A lone cysteine, followed by a proline in an exposed loop, marks this binding site on peptidyl-prolyl cis-trans isomerase C from Piscirickettsiaceae. Beside it lie strands that mix hydrophobic and charged residues. The binder is a helical miniprotein of 80 residues.

Target sequence: MIHPDSRAKAHHILLESEEAALALIPQIQSLEDFERLAREYSTCPSAKIGGDIGLVKPEVIVAELAEQIFSDLPLNQVLGPFKTVHGYHLVWIKRRHLAG

Starting binder: SKEIELTFFFVPIFQLMYDNLMKILNGEETEDTEWEDDEKGEGYLERARAKADFFREELEKMAVFMEEHREEFEELARRR

The predicted pose of the binder on its target:
């Protein structure tokens, strides 16, 4: 479904509840806001670097996120929350290439 | 466990980021390093080095954790 040569450059916040994720969305008007809130609230290791997960390939992320990231959702704004087995995710996509 | 699953999830992401940053710091250009071109500007190499140092340190911690839980990580790798 997702072509394996698709690529994205992204930032990410992981939260334990939908309510926590929804509370952050209105506070995010820029990547700087996203990075600040990632440092403060994200529960994943990338929190320490503002949620920067860099170059993302479809084979290295959970399918539920890959389906959202490698889609036609808009760039350069907060996206989510997206549910996975790890919790609730907010994503900011700086650049995307959809292959195939 | 959740910690083991998250580590398994993030190791390849952090490794890719670290490898790309090291290529940039060594002046190498590849298809993957061009995805960092929008970060260029004043202080780019200094920020890249700081980020590389961070990822190296995190990968070292993850390596210790993975060794402590080797069998669980080997089982996850087999399922993939």
């Amino acid at each position: 479904m997702i072509h394996p040569d698709s690529r994205a450059k992204a930032h990410h916040i992981l939260l334990e509840s939908e309510e926590a994720a929804l509370a952050l969305i209105p506070q995010i008007q820029s990547l700087e806001d996203f990075e600040r809130l990632a440092r403060e609230y994200s529960t994943c290791p990338s929190a320490k670097i503002g949620g920067d997960i860099g170059l993302v390939k479809p084979e290295v992320i959970v399918a539920e996120l890959a389906e959202q990231i490698f889609s036609d959702l808009p760039l350069n704004q907060v996206l989510g929350p997206f549910k996975t087995v790890h919790g609730y995710h907010l994503v900011w996509i700086k650049r995307r290439h959809l292959a195939g | 466990s959740k910690e083991i699953e998250l580590t398994f999830f993030f190791v390849p992401i952090f490794q890719l980021m670290y490898d790309n940053l090291m290529k940039i710091l060594n002046g190498e250009e590849t298809e993957d390093t061009e995805w960092e071109d929008d970060e260029k500007g004043e202080g780019y190499l200094e920020r890249a080095r700081a980020k590389a140092d961070f990822f190296r340190e995190e990968l070292e911690k993850m390596a210790v954790f993975m060794e402590e839980h080797r069998e669980e990580f080997e089982e996850l790798a087999r399922r993939r």

All structures and changes in binding here come from a model's assessment of each predicted interface, with nothing measured. At the start, the binder's first helix runs from target L14 and H86, past C44 and P45, to the strand around L55. Its second helix meets target K9, K94 and R95, and its third lies against target K48 and I49. Swaps always name binder residues, and each candidate is built on and compared with the best design so far.

## Candidate 1: E39R and R80M

Binder E39 forms salt bridges with target K9 and K94, while the terminal R80 only grazes target E59. With both swapped, the ranking is about the same. Neither new residue holds a target contact, but binder D37 now pairs with target K94, which may offset the lost bridges.

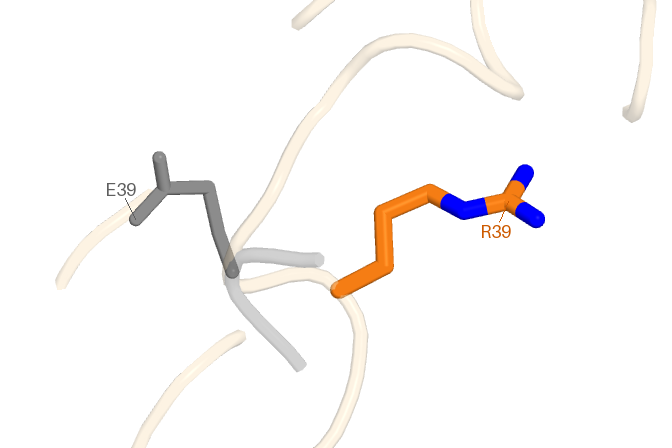
E39R, with the old binder overlaid on the new pose, the old side chain gray and the new orange; target residues, blue in other close-ups, are too distant to appear. Throughout, dashed lines are the polar contacts of just the one model drawn; a bond that most other predictions lack is treated as absent in the text.

## Candidate 2: E58I and K61D

In the third helix, E58 pairs with target K48, and binder K61 puts a like charge near that lysine. The predicted effect is neutral. I58 rests against target P45, and D61 has no lasting partner. Removing an attraction and a repulsion together may simply cancel out.

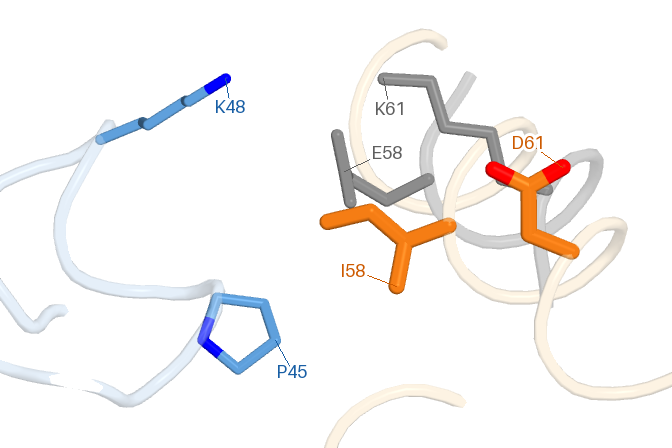
E58I and K61D beside target P45 and K48.

## Candidate 3: M62F

M62, further along the third helix, leans on target P45. Phenylalanine here leaves predicted binding essentially unchanged. The ring meets the same proline and finds nothing else, so its extra bulk apparently adds little.

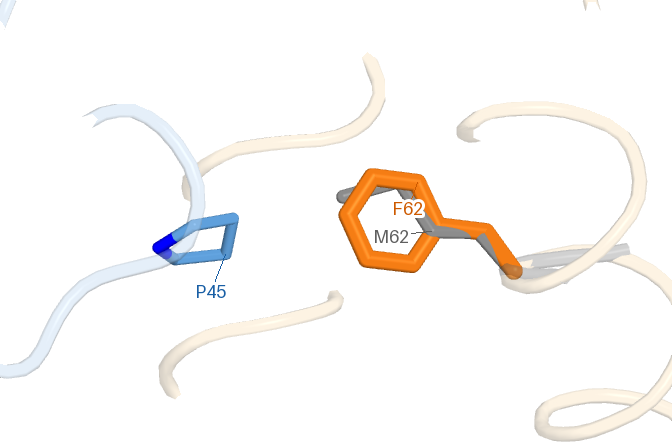
M62F next to target P45.

## Candidate 4: W35Q and K51H

W35, in the second helix, spreads across target R7, A8, K9, L55, R95, R96 and H97. Binder K51 bridges to target D52. This candidate is a poorer predicted binder and is dropped.

Q35 only brushes target R95, H51 makes no stable contact, and nearby salt bridges rearrange. The likeliest cause is the loss of the broad indole ring, whose surface glutamine cannot replace, although the two swaps are not tested separately.

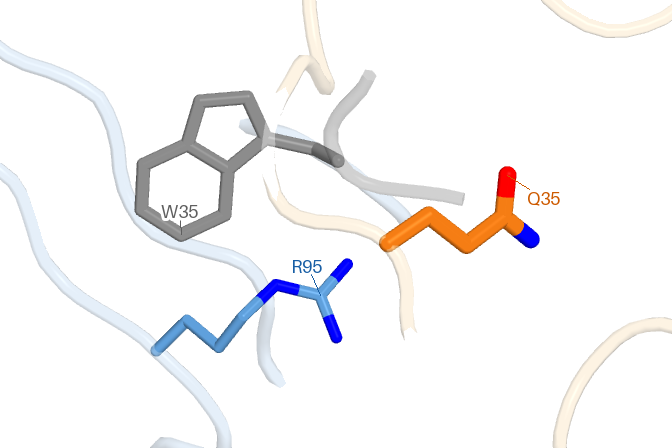
W35Q near target R95, with the old binder overlaid on the new pose.

## Candidate 5: L6M

L6, early in the first helix, sits against target L14 and H86. The methionine version ranks about level. It keeps both partners, suggesting that either hydrophobic side chain covers this patch adequately.

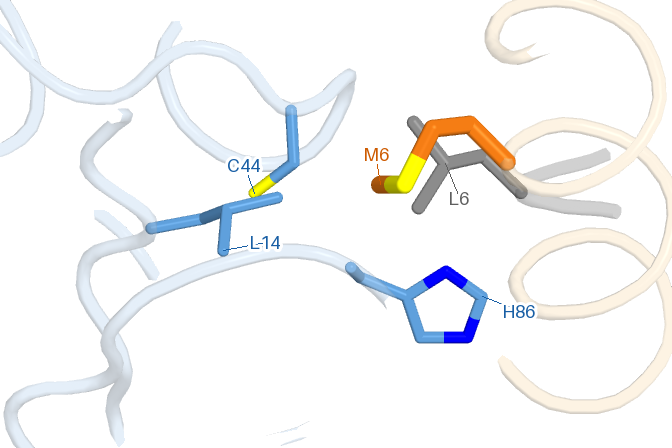
L6M with target L14, C44 and H86.

## Candidate 6: K61R

Binder K61, close to the positive charge of target K48, now changes alone. No real shift in binding is predicted. R61 settles on no target residue, so the original repulsion probably costs little. The starting sequence is still the best design so far.

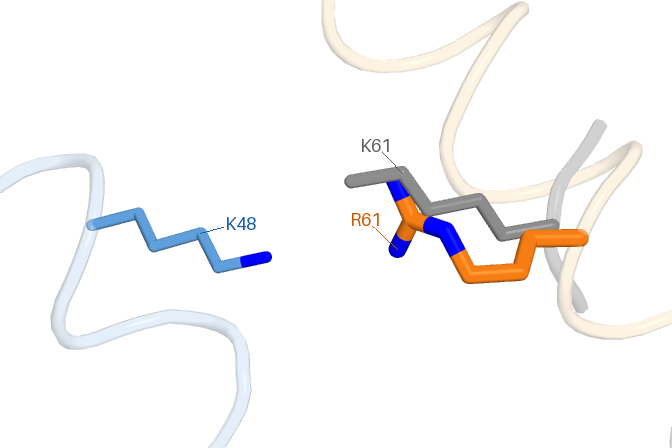
K61R and target K48.

## Candidate 7: M17N

M17, in the first helix, lies over the target strand at D52, I53 and G54. The swap is predicted to strengthen binding by a large margin, and this becomes the best design so far.

N17 hydrogen-bonds to the backbone of target I53 and L55 while touching G54 and L55. Elsewhere, binder F9 reaches target L65. Glycine leaves a strand's backbone accessible, and a short amide suits such a surface. The gain could come from those hydrogen bonds, from an easier fit for a smaller side chain, or both.

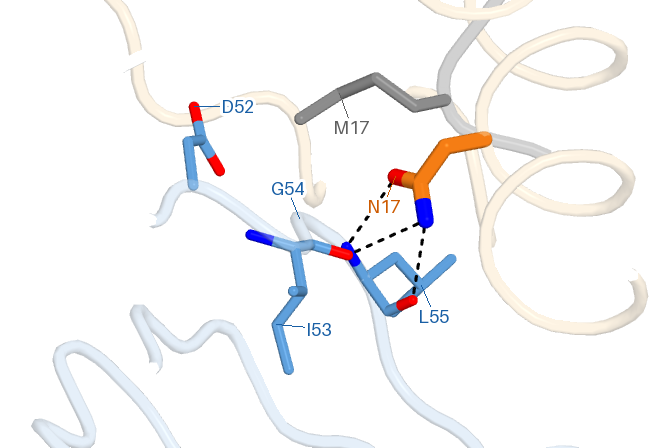
M17N against target D52, I53, G54 and L55.

## Candidate 8: E36Y

E36, in the second helix, makes a salt bridge with target K9. With tyrosine here the design ranks higher, so Y36 is carried forward alongside N17.

The ring lies against target K9 and L55. Lysine has a long hydrocarbon stem, and covering it along with a leucine may be worth more than an exposed ion pair, especially as other acidic binder residues still meet its charge.

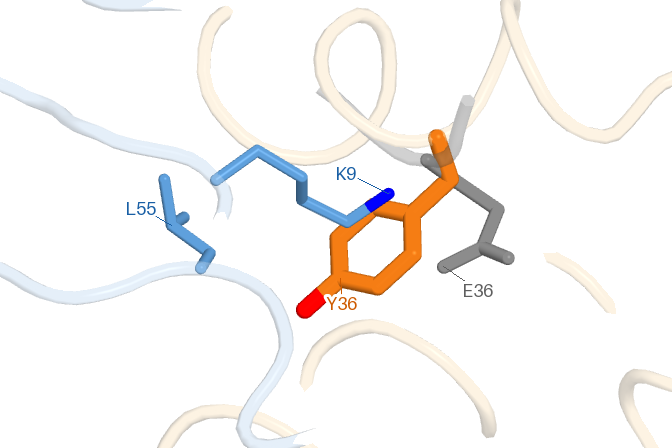
E36Y beside target K9 and L55.

## Candidate 9: Y36V

The new Y36, which spans target K9 and L55, is swapped for valine. The predicted effect is negative, and tyrosine stays. V36 reaches only L55, and target K9 also loses its backbone hydrogen bond with binder W35 and its salt bridge with binder E39. Hydrophobic character alone seems insufficient without the ring's reach.

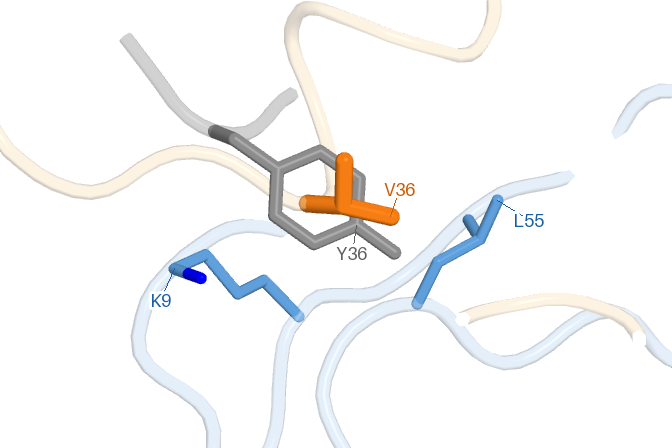
Y36V with target K9 and L55.

## Candidate 10: K2L and E39I

Binder K2 skims target E16 and H86. Binder E39 pairs with target K9 but also sits near the negative target D52. Swapping both makes little difference to the ranking, and neither is kept. L2 settles against target H86, while I39 loses touch with the target. As in candidate 1, the acid at position 39 looks dispensable.

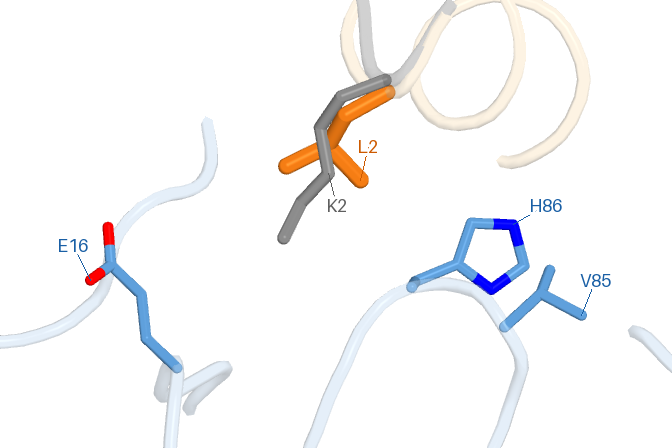
K2L near target E16, V85 and H86.

## Candidate 11: N17V

N17 hydrogen-bonds to the backbone of target I53 and L55 and touches G54. The valine variant is a comparable predicted binder, so asparagine remains.

V17 contacts target I53, and binder Y36 now reaches target G54. Valine's side chain cannot form hydrogen bonds, so those bonds are apparently not essential. What valine shares with asparagine, and methionine lacks, is a compact shape.

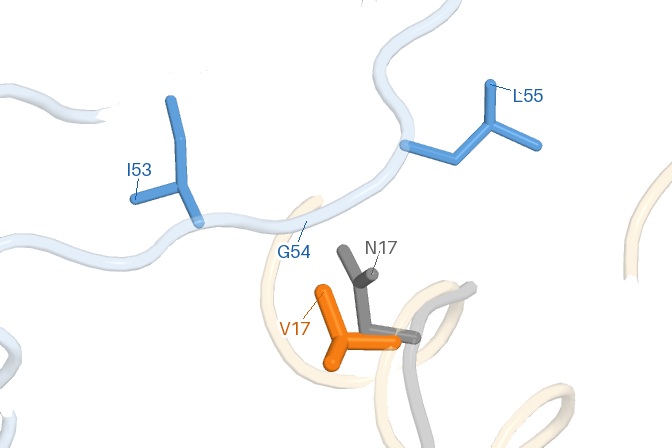
N17V against target I53, G54 and L55.

## Candidate 12: L16W

L16, in the first helix, rests on target L55 and K57. Tryptophan is predicted to weaken binding and is not kept. W16 retains both partners and adds target R7 and V56, but the salt bridge from binder D32 to target K57 disappears. The large ring may disturb its neighbours more than its added contact repays.

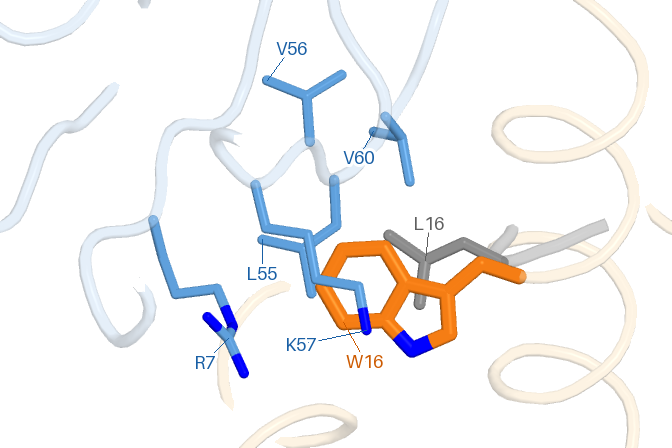
L16W among target R7, L55, V56, K57 and V60.

## Candidate 13: N17L and D38Y

N17 holds the backbone of target I53 and L55, while D38, in the second helix, bridges to target K9 and K94. This candidate ranks far lower and is discarded.

L17 touches target I53 and G54 without hydrogen bonding, and Y38 trades the salt bridges for contact with target K94 and R95. Polar interactions vanish in both places, so this result alone cannot apportion the loss.

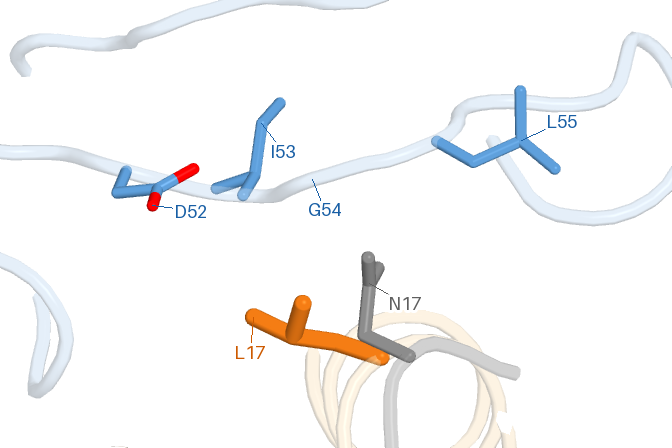
N17L, from the double swap, with target D52, I53, G54 and L55.

## Candidate 14: L6F

Binder L6 still contacts target L14 and H86. With phenylalanine, predicted binding holds roughly steady, and leucine stays. F6 extends to target C44 and P45, but binder F10 loses P45 and binder F14 loses target S46. The ring seems to redistribute contact around the loop with no net gain.

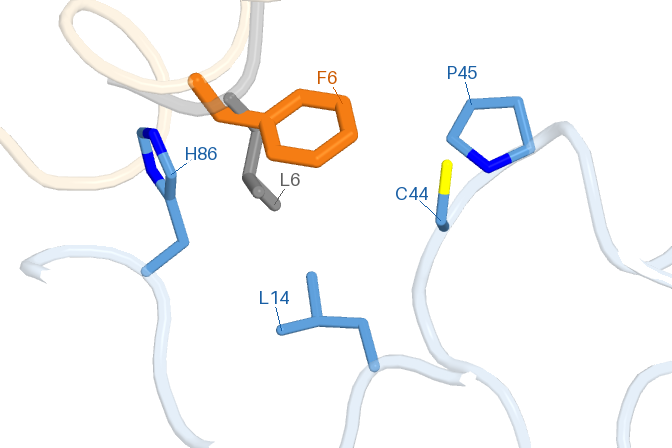
L6F among target L14, C44, P45 and H86.

## Candidate 15: N17L

N17, with its bonds to the target strand, now becomes leucine while binder D38 is left alone. The result is a poorer predicted binder, so the swap is dropped.

L17 sits on target I53 and G54, and binder L16 loses target L55. Leucine lacks asparagine's amide and is longer than valine, so it may crowd the strand with no polar bonds in return. The steeper fall in candidate 13 suggests that D38Y adds its own cost, at least alongside L17.

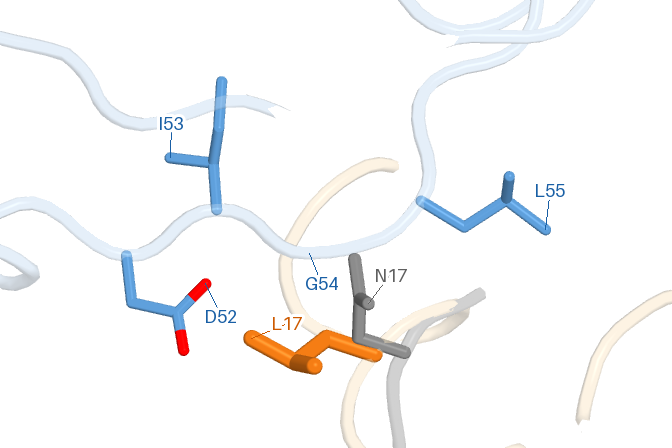
N17L beside target D52, I53, G54 and L55.

## Candidate 16: F10L and N20T

In the first helix, F10 covers target C44 and P45, and N20 has only glancing contact with target L55. Together the swaps have a positive predicted effect, and both enter the best design so far.

L10 keeps the same loop partners, and T20 remains peripheral. Binder F54 gains target P45 as binder F14 lets go of that loop, and binder N17 regains side-on contact with target L55. A smaller residue at position 10 may let the helices seat differently, but the contacts give no clear explanation and neither swap can be credited alone.

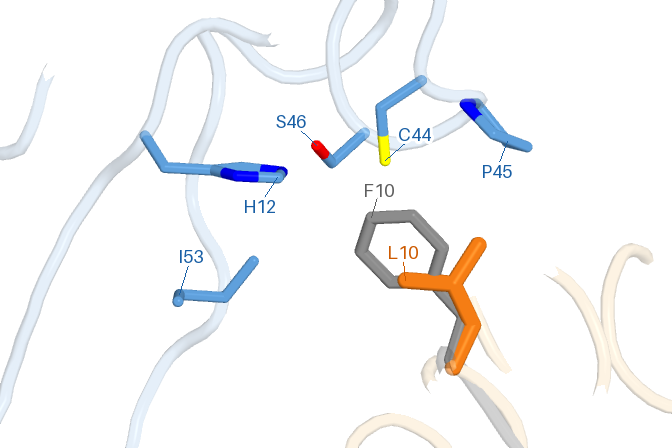
F10L with target H12, C44, P45, S46 and I53.

## Candidate 17: I13L and K40E

Binder I13 nestles among target I53, V60 and I61, whereas K40, in a binder loop, has no regular partner. The ranking hardly moves, and the swaps are left behind. L13 exchanges target V60 for V56, and E40 stays off the interface. This hydrophobic patch appears to accept either isomer.

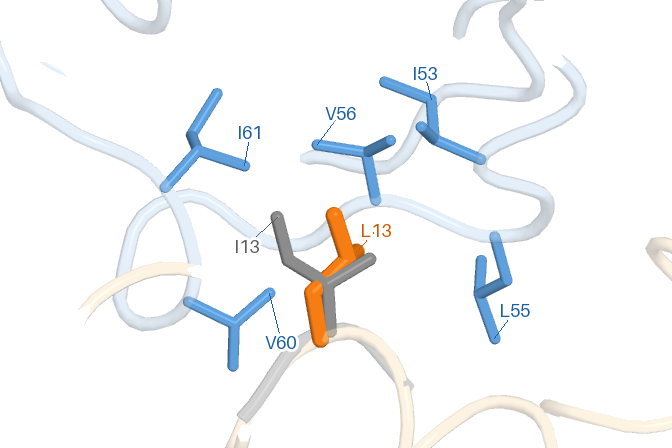
I13L among target I53, L55, V56, V60 and I61.

## Candidate 18: K23P

K23, late in the first helix, makes no consistent target contact. Proline has no appreciable predicted effect and is not adopted. P23 is likewise clear of the target. Proline usually destabilizes helices, so an unchanged interface ranking should not be taken as reassurance about folding.

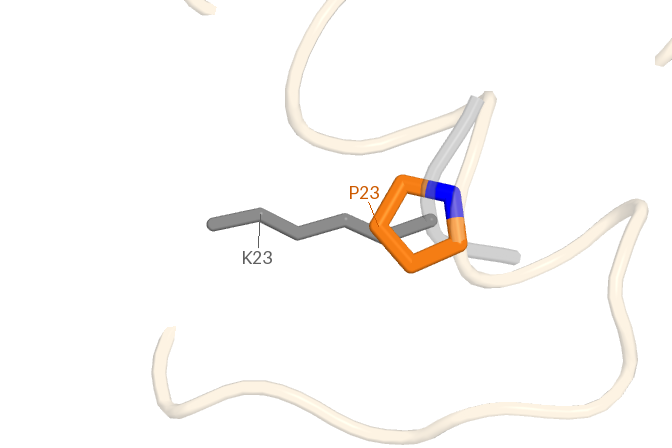
K23P, with no target residue near enough to draw.

## The best design and what the target wants

Candidate 16 is the best overall, carrying F10L, M17N, N20T and E36Y. It ranks far higher than the start, and its interface is predicted with confidence.

Final binder: SKEIELTFFLVPIFQLNYDTLMKILNGEETEDTEWYDDEKGEGYLERARAKADFFREELEKMAVFMEEHREEFEELARRR

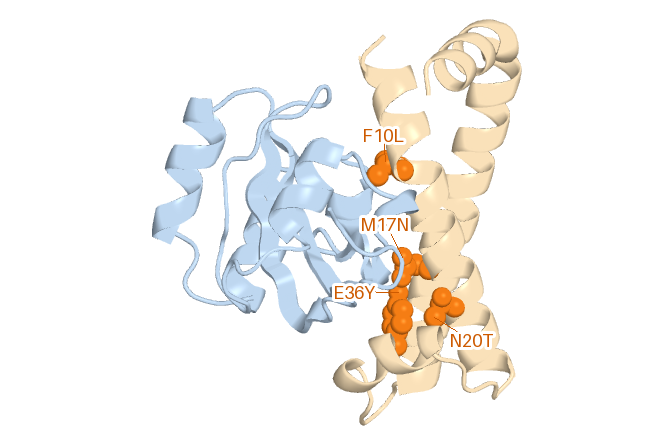
The final complex, with the target pale blue, the binder pale orange and the side chains that differ from the start as orange spheres.

The predictions favor a close fit along the target strand from I53 to L55. Binder position 17 wants a compact residue: asparagine bonds to the backbone and valine does about as well, while leucine and methionine fare worse. Next door, position 16 prefers leucine to bulky tryptophan.

On the basic patch around target K9, K94 and R95, they favor large aromatics with an acid nearby. Tyrosine at binder position 36 outranks both glutamate and valine. Binder W35 and D38 look worth keeping, though that evidence comes from paired swaps.

The rest of the modelled interface is mostly hydrophobic. Binder L6 meets target L14 and H86, binder L10 covers target C44 and P45, binder F9 and I13 gather around target I61, and binder F54 and F55 lie on target I49. Larger rings at binder positions 6 and 62 bring no predicted benefit, nor do the peripheral charge changes tried. Above all, the predictions argue against crowding the target strand at binder positions 16 and 17 or shrinking the aromatic pair at 35 and 36.